Antibody variants against a DUF7736 protein

An isoleucine on a target helix, ringed by aromatic side chains from the antibody, marks this binding site. The target is a DUF7736 domain-containing protein, and the binder is an antibody Fv. Every structure and binding verdict here is a prediction from a modelled interface, not a measurement.

Target sequence: MMDIQRLRNLTTGILHTDIGHVYEDIEAVTGKNGLMTHMIPNMLKAIEPWLKENVTDERYWNKVFDTEHQGEYSLPQPSESERDLMIQRFQAMPDPLLSQFT

Starting binder: VH: EVQLVESGGGLVQPGGSLRLSCAASGFTFSLYSMNWVRQAPGKGLEWVGEIMLKSFNDTTHYAESVKGRFTISRDDSKNSLYLQMNSLKTEDTAVYYCARQTYPGGDPDPDPYLKDPWGQGTTVTVSS VL: DIVMTQTPLSLSVTPGQPASISCKSSQSLQYSSGKTFFNWVLQKPGQSPQRLIYEVSNRDSGVPDRFSGSGSGTDFTLKISRVEAEDVGVYYCMQFKNKSTFGQGTKLEIK

Folding the sequences together gives this model.
Amino acid sequence: MMDIQRLRNLTTGILHTDIGHVYEDIEAVTGKNGLMTHMIPNMLKAIEPWLKENVTDERYWNKVFDTEHQGEYSLPQPSESERDLMIQRFQAMPDPLLSQFT
Amino acid sequence: EVQLVESGGGLVQPGGSLRLSCAASGFTFSLYSMNWVRQAPGKGLEWVGEIMLKSFNDTTHYAESVKGRFTISRDDSKNSLYLQMNSLKTEDTAVYYCARQTYPGGDPDPDPYLKDPWGQGTTVTVSS
Amino acid sequence: DIVMTQTPLSLSVTPGQPASISCKSSQSLQYSSGKTFFNWVLQKPGQSPQRLIYEVSNRDSGVPDRFSGSGSGTDFTLKISRVEAEDVGVYYCMQFKNKSTFGQGTKLEIK
């Protein structure tokens, strides 16, 4: 069970709870830690296909800040192969810092 | 050469409006969250609000004392942070600082010894 | 809101003597990952604030090693092993776990 406001951090890219929750929740979904803050958008995009398959309520996919969306959501644990695919997608994306300077 | 420079302060009557600016240089502005912090004369530091980095779609949060009256915005193409202050009160009189905020998880700046900068401040006086 | 309580609110110290400032938060500033959202900020007379210590114990560039930060959870301490004249100013603890809040400040003066 995941807090809905924390899940909305991942599905909308709009911070509904503490930023520290985003780091924890990304680690729980992907198994990867040590993510730098500026890389979070790439990682959220990398896990988005899996989230869309497992989070089907359209309310999660808006970009609007919605503190009234309360409760818990049952999210399955990704398989090892699903996590590998998330990491593969993430690694294929350009580093925003390098692409801005190069 | 990481630098923040506030401007736009001045004297304004209660109920008036004022817009502050913060010009950033020497770092990739869009990758950092920004704070507005104020200091009333002879008093301590008071957080006013924040605007998150681009990864969180510029999400804003405000201190309860300013919520509904103040609006923080940013223009990453101009490396600029703004504070729109409406319905000003005498208790809003302060020096206003902008400050960069780095979160745990690492700083993307290639020089890890650089501080998160604060600007020099701009003075807002709300008086009839 | 997370309340930050500093003690003492003022210190008068003879040069060369130690100083200690305590800060307590109304909630833990740690996540299960071990990350702690706590800094110390110094405002010297006539100057803008500047970050002094980040993430509890890490000195910023140019900060002398006589400054040390420690603590966890809700209890944090800043120590100056030998106070010098240049250390005068107001020291603030700061949380940035949820929004941001500062302690009331501790004014350090030379006796």

Binder residues carry VH or VL, target residues have no prefix, and numbering runs sequentially along each chain. Each mutant is made from, and compared with, the parent sequence, meaning the best design so far.

Problem. VH M52 lies against L15, while VH N57 touches I14 and hydrogen-bonds to the T12 backbone. Following VH M52D and VH N57H, how does binding compare with the parent sequence?

Solution. It is predicted to be far worse, with no reliable pose. Placing a charge beside greasy L15 may be costly, but neither edit is tested alone.

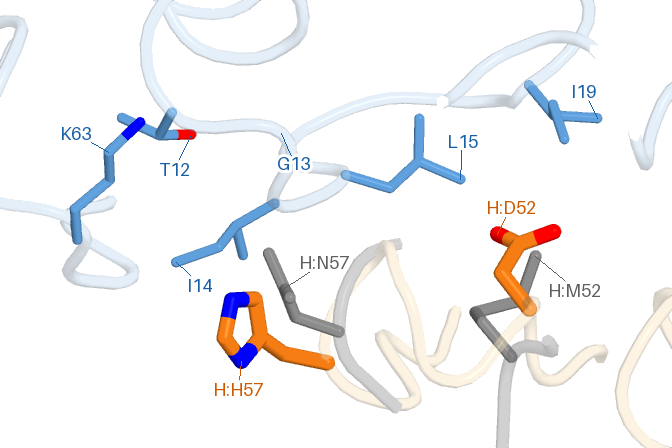
VH M52D and VH N57H near T12, I14 and L15, with old side chains gray, new ones orange and target residues blue. In every panel, a dashed line is a polar contact in that particular model; the text counts only contacts that most of the models share.

Problem. VL Y31 hydrogen-bonds to D18 and rests against D18, G20, H21 and E24. Does VL Y31R weaken or strengthen the grip?

Solution. It greatly weakens the predicted grip, and no convincing pose emerges. Despite the nearby acids, arginine apparently cannot replace the flat ring.

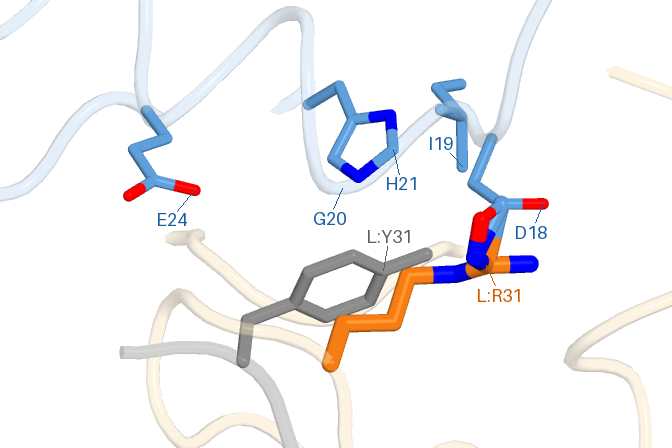
VL Y31R beside D18, G20, H21 and E24.

Problem. Consider VH N57Y with VL K35R. The asparagine contacts T12 and I14, and the lysine has no steady partner. Does the pair raise, lower or preserve binding?

Solution. It raises predicted binding, and both edits enter the parent sequence. VH Y57 meets G13, while VL R35 lies along Y23, forms a salt bridge with E27 and hydrogen-bonds to the L35 backbone. Together these seem to outweigh contacts lost elsewhere at I14, L15 and Y23.

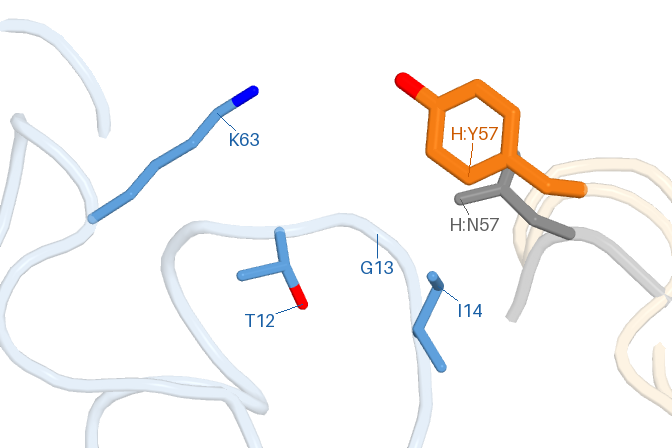
VH N57Y near T12, G13 and I14.

Problem. VH G105 grazes L35 and M36, and VL S33 grazes E24. After VH G105E and VL S33N, how does the mutant compare?

Solution. It is predicted to bind far worse. VH E105 only brushes M36, VL N33 finds no lasting partner, and VL R35 loses its contacts. That loss may explain the drop, though either edit could cause it.

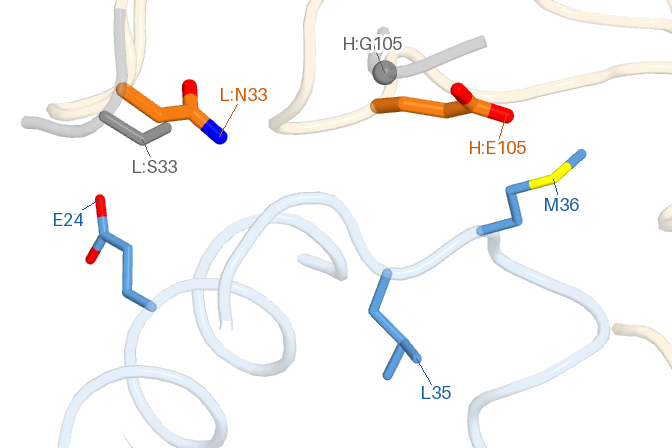
VH G105E and VL S33N with E24, L35 and M36.

Problem. VL R35 engages Y23, E27 and the L35 backbone. Would you expect VL R35F to loosen or tighten the grip?

Solution. The modelled grip loosens. Phenylalanine still meets Y23 but can form neither the salt bridge nor the hydrogen bond, which probably accounts for the decline.

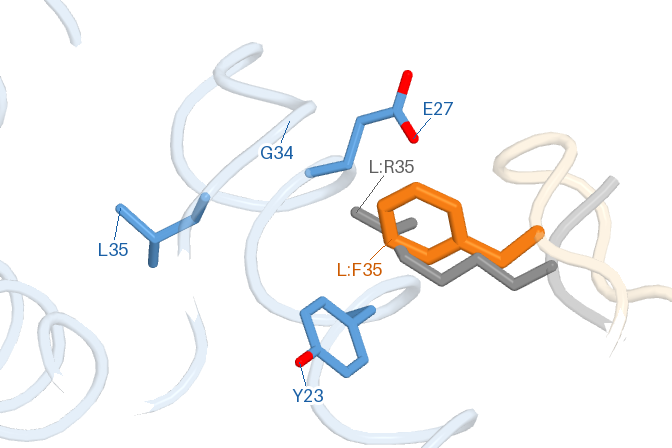
VL R35F near Y23, E27 and L35.

Problem. Take VL S32G with VL K97I. The serine hydrogen-bonds to E24 through both backbone and side chain, and the lysine skims D18 and I19. Does binding rise, fall or hold?

Solution. Predicted binding falls. VL I97 settles against D18, but VL G32 keeps only the backbone bond. The missing hydroxyl or a floppier loop may matter, although the two edits' effects cannot be separated.

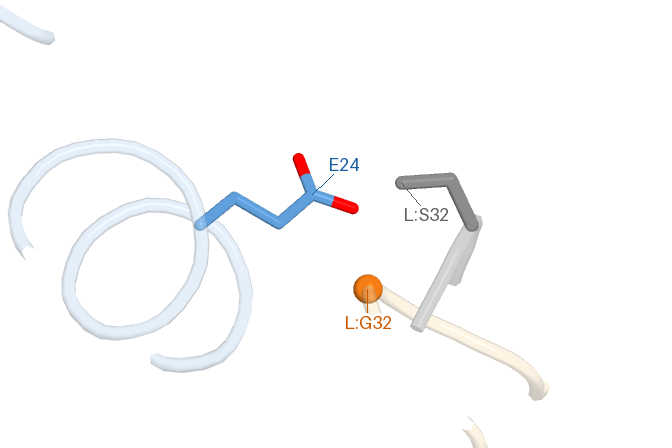
VL S32G beside E24.

Problem. In the present parent sequence, VL Y31 bonds to D18 and covers G20, H21 and E24. How does VL Y31R compare in this background?

Solution. Predicted binding is again far worse, without a dependable pose. This patch seems to need shape and packing more than an opposite charge.

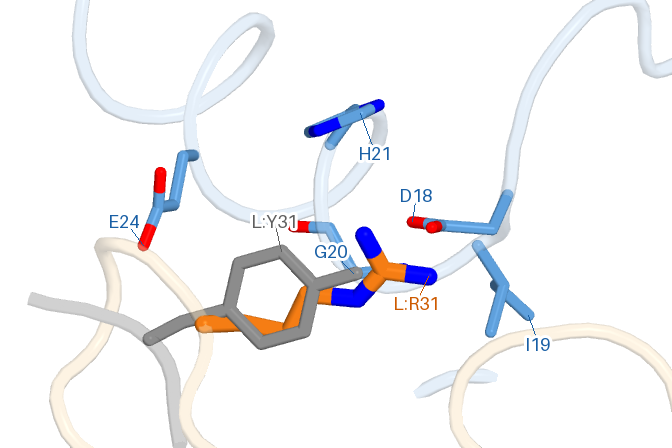
VL Y31R laid onto the earlier design's pose, near D18, G20, H21 and E24.

Problem. VH P108 sits against H38. Does VH P108H weaken or strengthen the grip?

Solution. It weakens the computed grip. The histidine leaves H38 and scarcely reaches M36. Proline's rigid ring may help hold CDR-H3 in a suitable shape.

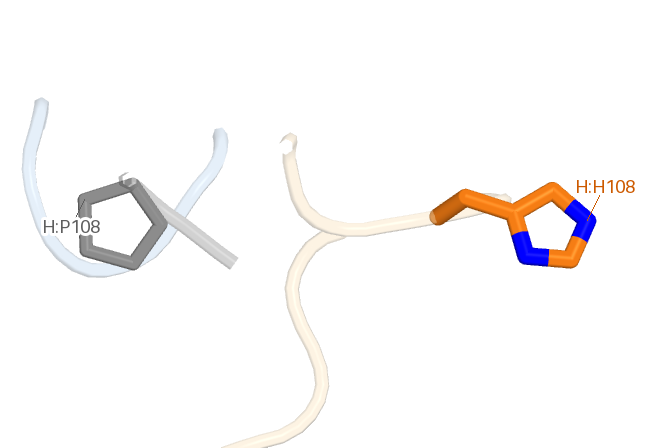
VH P108H, with the old binder laid onto the new pose.

Problem. Consider VL F37R, which replaces a ring resting on I19 and G20. Does it raise, lower or preserve binding?

Solution. It sharply lowers predicted binding, and the binder cannot be placed with confidence. A charged side chain is probably poor cover for this nonpolar spot.

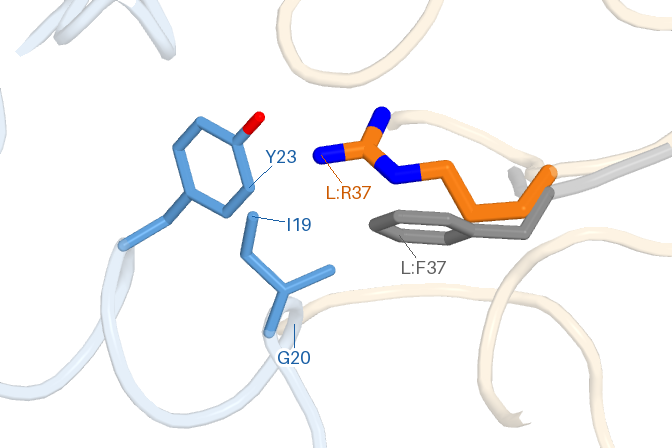
VL F37R laid onto the earlier design's pose, near I19, G20 and Y23.

Problem. VL Y31 contacts D18, G20, H21 and E24. Following VL Y31V, how does the mutant compare?

Solution. It is expected to bind worse. Valine retains G20 and E24 but gives up D18 and H21, and VL S32 loses its side-chain bond to E24. A small nonpolar group appears to do only part of tyrosine's job.

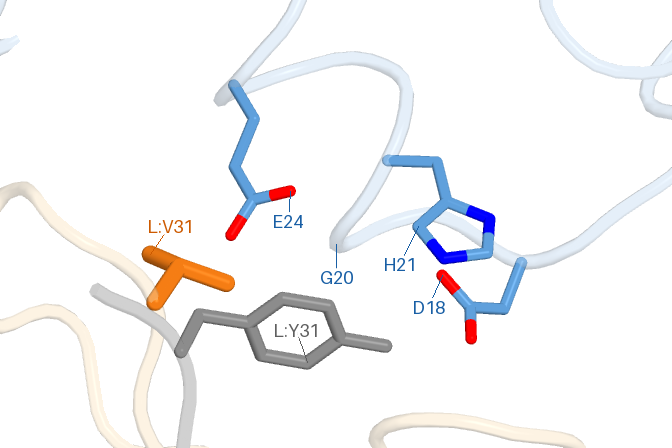
VL Y31V with D18, G20, H21 and E24.

Problem. VH L31 leans on L97, and VL S33 lightly touches E24. Do VH L31M and VL S33D loosen or tighten the grip?

Solution. The predicted grip loosens. VH M31 shifts to P96, VL D33 brushes Y23, and VL R35 loses its salt bridge to E27. Aspartate may be unwelcome near the target's acids, but methionine could share the blame.

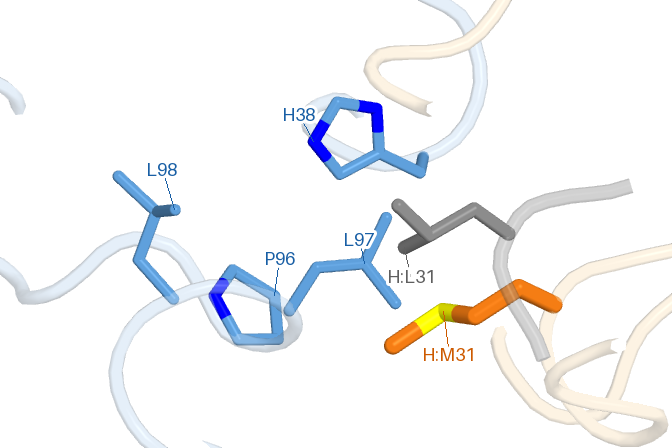
VH L31M near H38, P96 and L97.

Problem. Take VH G105D, at the glycine that skims L35 and M36. Does binding rise, fall or hold?

Solution. Computed binding falls. Aspartate gains packing against M36, but VH P108 parts from H38. Both mutants with an acid here fare poorly, suggesting that the loop prefers glycine's small size, flexibility or neutrality.

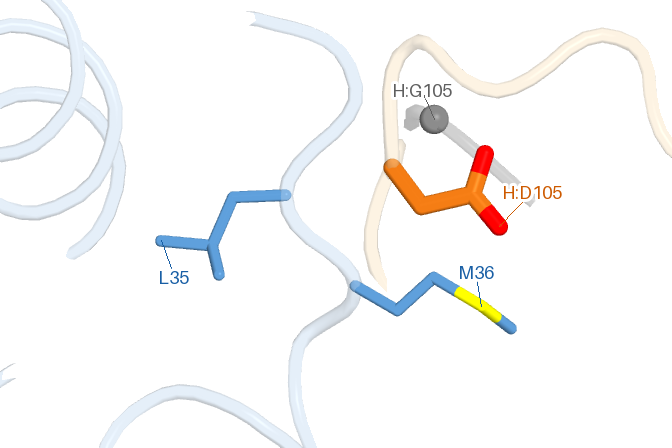
VH G105D beside L35 and M36.

Problem. VH T59 grazes I14 and L15, while VL Y31 bonds to D18 and covers G20, H21 and E24. After VH T59L and VL Y31D, how does binding compare?

Solution. It is predicted to be far worse, with no trustworthy pose. Trading the ring for an acid near D18 and E24 is a plausible cause, though leucine's share is unknown.

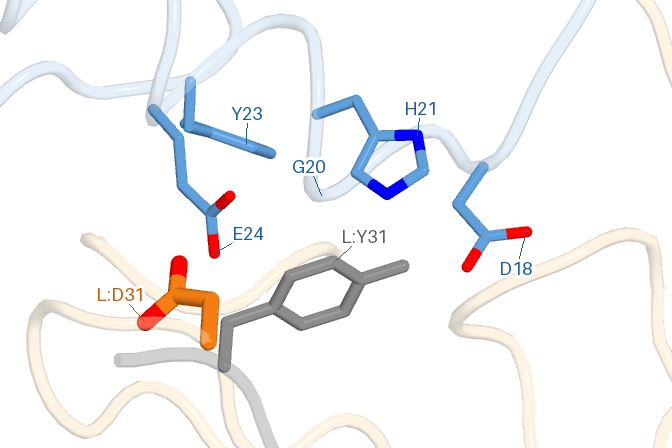
VL Y31D near D18, H21 and E24.

Problem. VH L53, in CDR-H2, only just reaches T37 and H38. Does VH L53F weaken or strengthen the grip?

Solution. It strengthens the predicted grip and joins the parent sequence. The ring nestles against I19, T37 and I40, probably filling nonpolar space that leucine leaves open. Elsewhere, VH M52 regains L15, VH Y103 meets Y23, and VL R35 adds a salt bridge to E24.

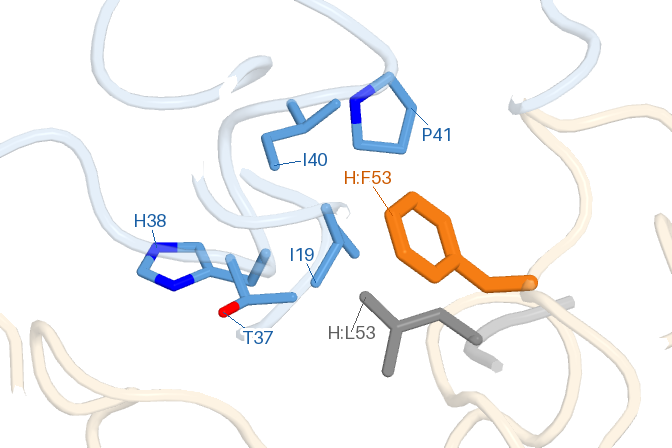
VH L53F among I19, T37, H38 and I40.

Problem. Consider VH S55E with VH D107S. The old serine touches P41, and the aspartate hydrogen-bonds to H38. Does the pair raise, lower or preserve binding?

Solution. It roughly preserves predicted binding, and the parent sequence stays unchanged. VH E55 reaches both P41 and L44, while VH S107 loses the H38 bond and merely brushes M36. A gain and a loss may cancel, or both may be minor.

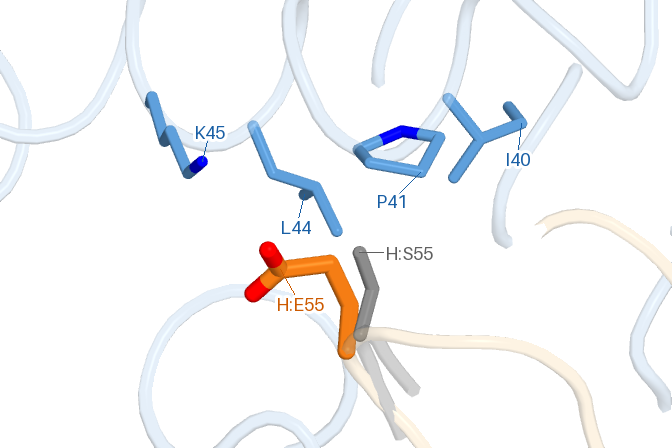
VH S55E near P41, L44 and K45.

Problem. VL R35 now contacts Y23, pairs with E24 and E27, and bonds to the L35 backbone. Following VL R35Y, how does the mutant compare?

Solution. It is predicted to bind far worse. Tyrosine keeps only Y23, and VH F53 slips from I40. As with phenylalanine, a ring seems unable to stand in for arginine's charge and hydrogen bonding.

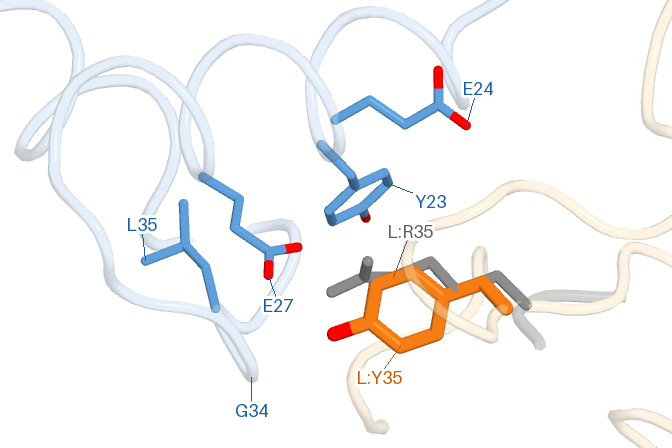
VL R35Y with Y23, E24, E27 and L35.

Problem. VL S33 now hydrogen-bonds to E24. Does VL S33N loosen or tighten the grip?

Solution. The modelled grip tightens, and the edit is kept. Asparagine bonds to E27, the VL S32 backbone bonds to E24, and VH F56 gains L44, although VL R35 gives up E24. The longer neutral side chain may fit these acids better. Its earlier poor showing therefore probably reflects the accompanying VH G105E, though the parent sequence also differs.

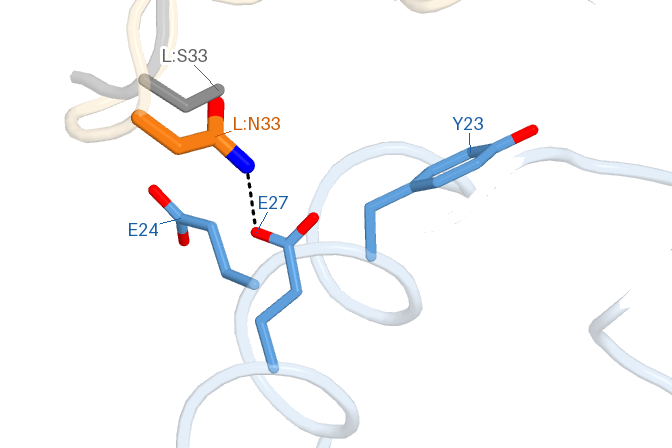
VL S33N near Y23, E24 and E27.

This mutant is the best of the series, carrying VH L53F, VH N57Y, VL S33N and VL K35R, and it is predicted to bind far better than the start.

Final binder: VH: EVQLVESGGGLVQPGGSLRLSCAASGFTFSLYSMNWVRQAPGKGLEWVGEIMFKSFYDTTHYAESVKGRFTISRDDSKNSLYLQMNSLKTEDTAVYYCARQTYPGGDPDPDPYLKDPWGQGTTVTVSS VL: DIVMTQTPLSLSVTPGQPASISCKSSQSLQYSNGRTFFNWVLQKPGQSPQRLIYEVSNRDSGVPDRFSGSGSGTDFTLKISRVEAEDVGVYYCMQFKNKSTFGQGTKLEIK

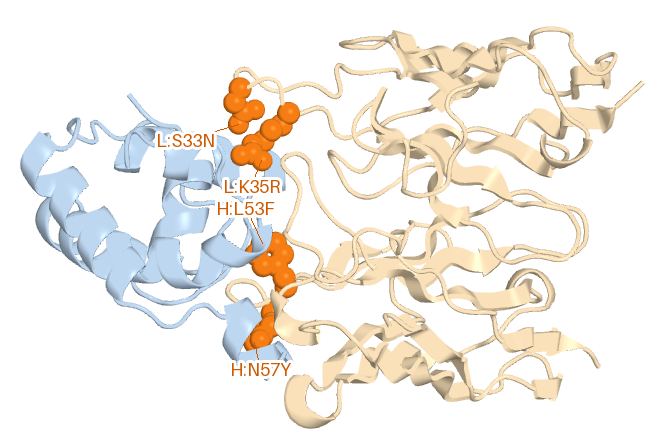
The whole final complex, with the target pale blue, the binder pale orange and side chains that differ from the start as orange spheres.

What, then, does this target want? The predictions favor aromatic cover around I19, with phenylalanine at VH 53 and VL 37. VH F56 and VH Y103 also line that patch, though neither is varied. Along the acidic stretch from D18 to E27, they favor a CDR-L1 that combines packing with hydrogen bonds: tyrosine at VL 31, neutral polar side chains at VL 32 and VL 33, and arginine at VL 35. Near M36 and H38, they favor keeping VH G105 and VH P108. They argue against charged replacements for VL Y31 or VL F37, aromatic replacements for VL R35, and acids at VH 105.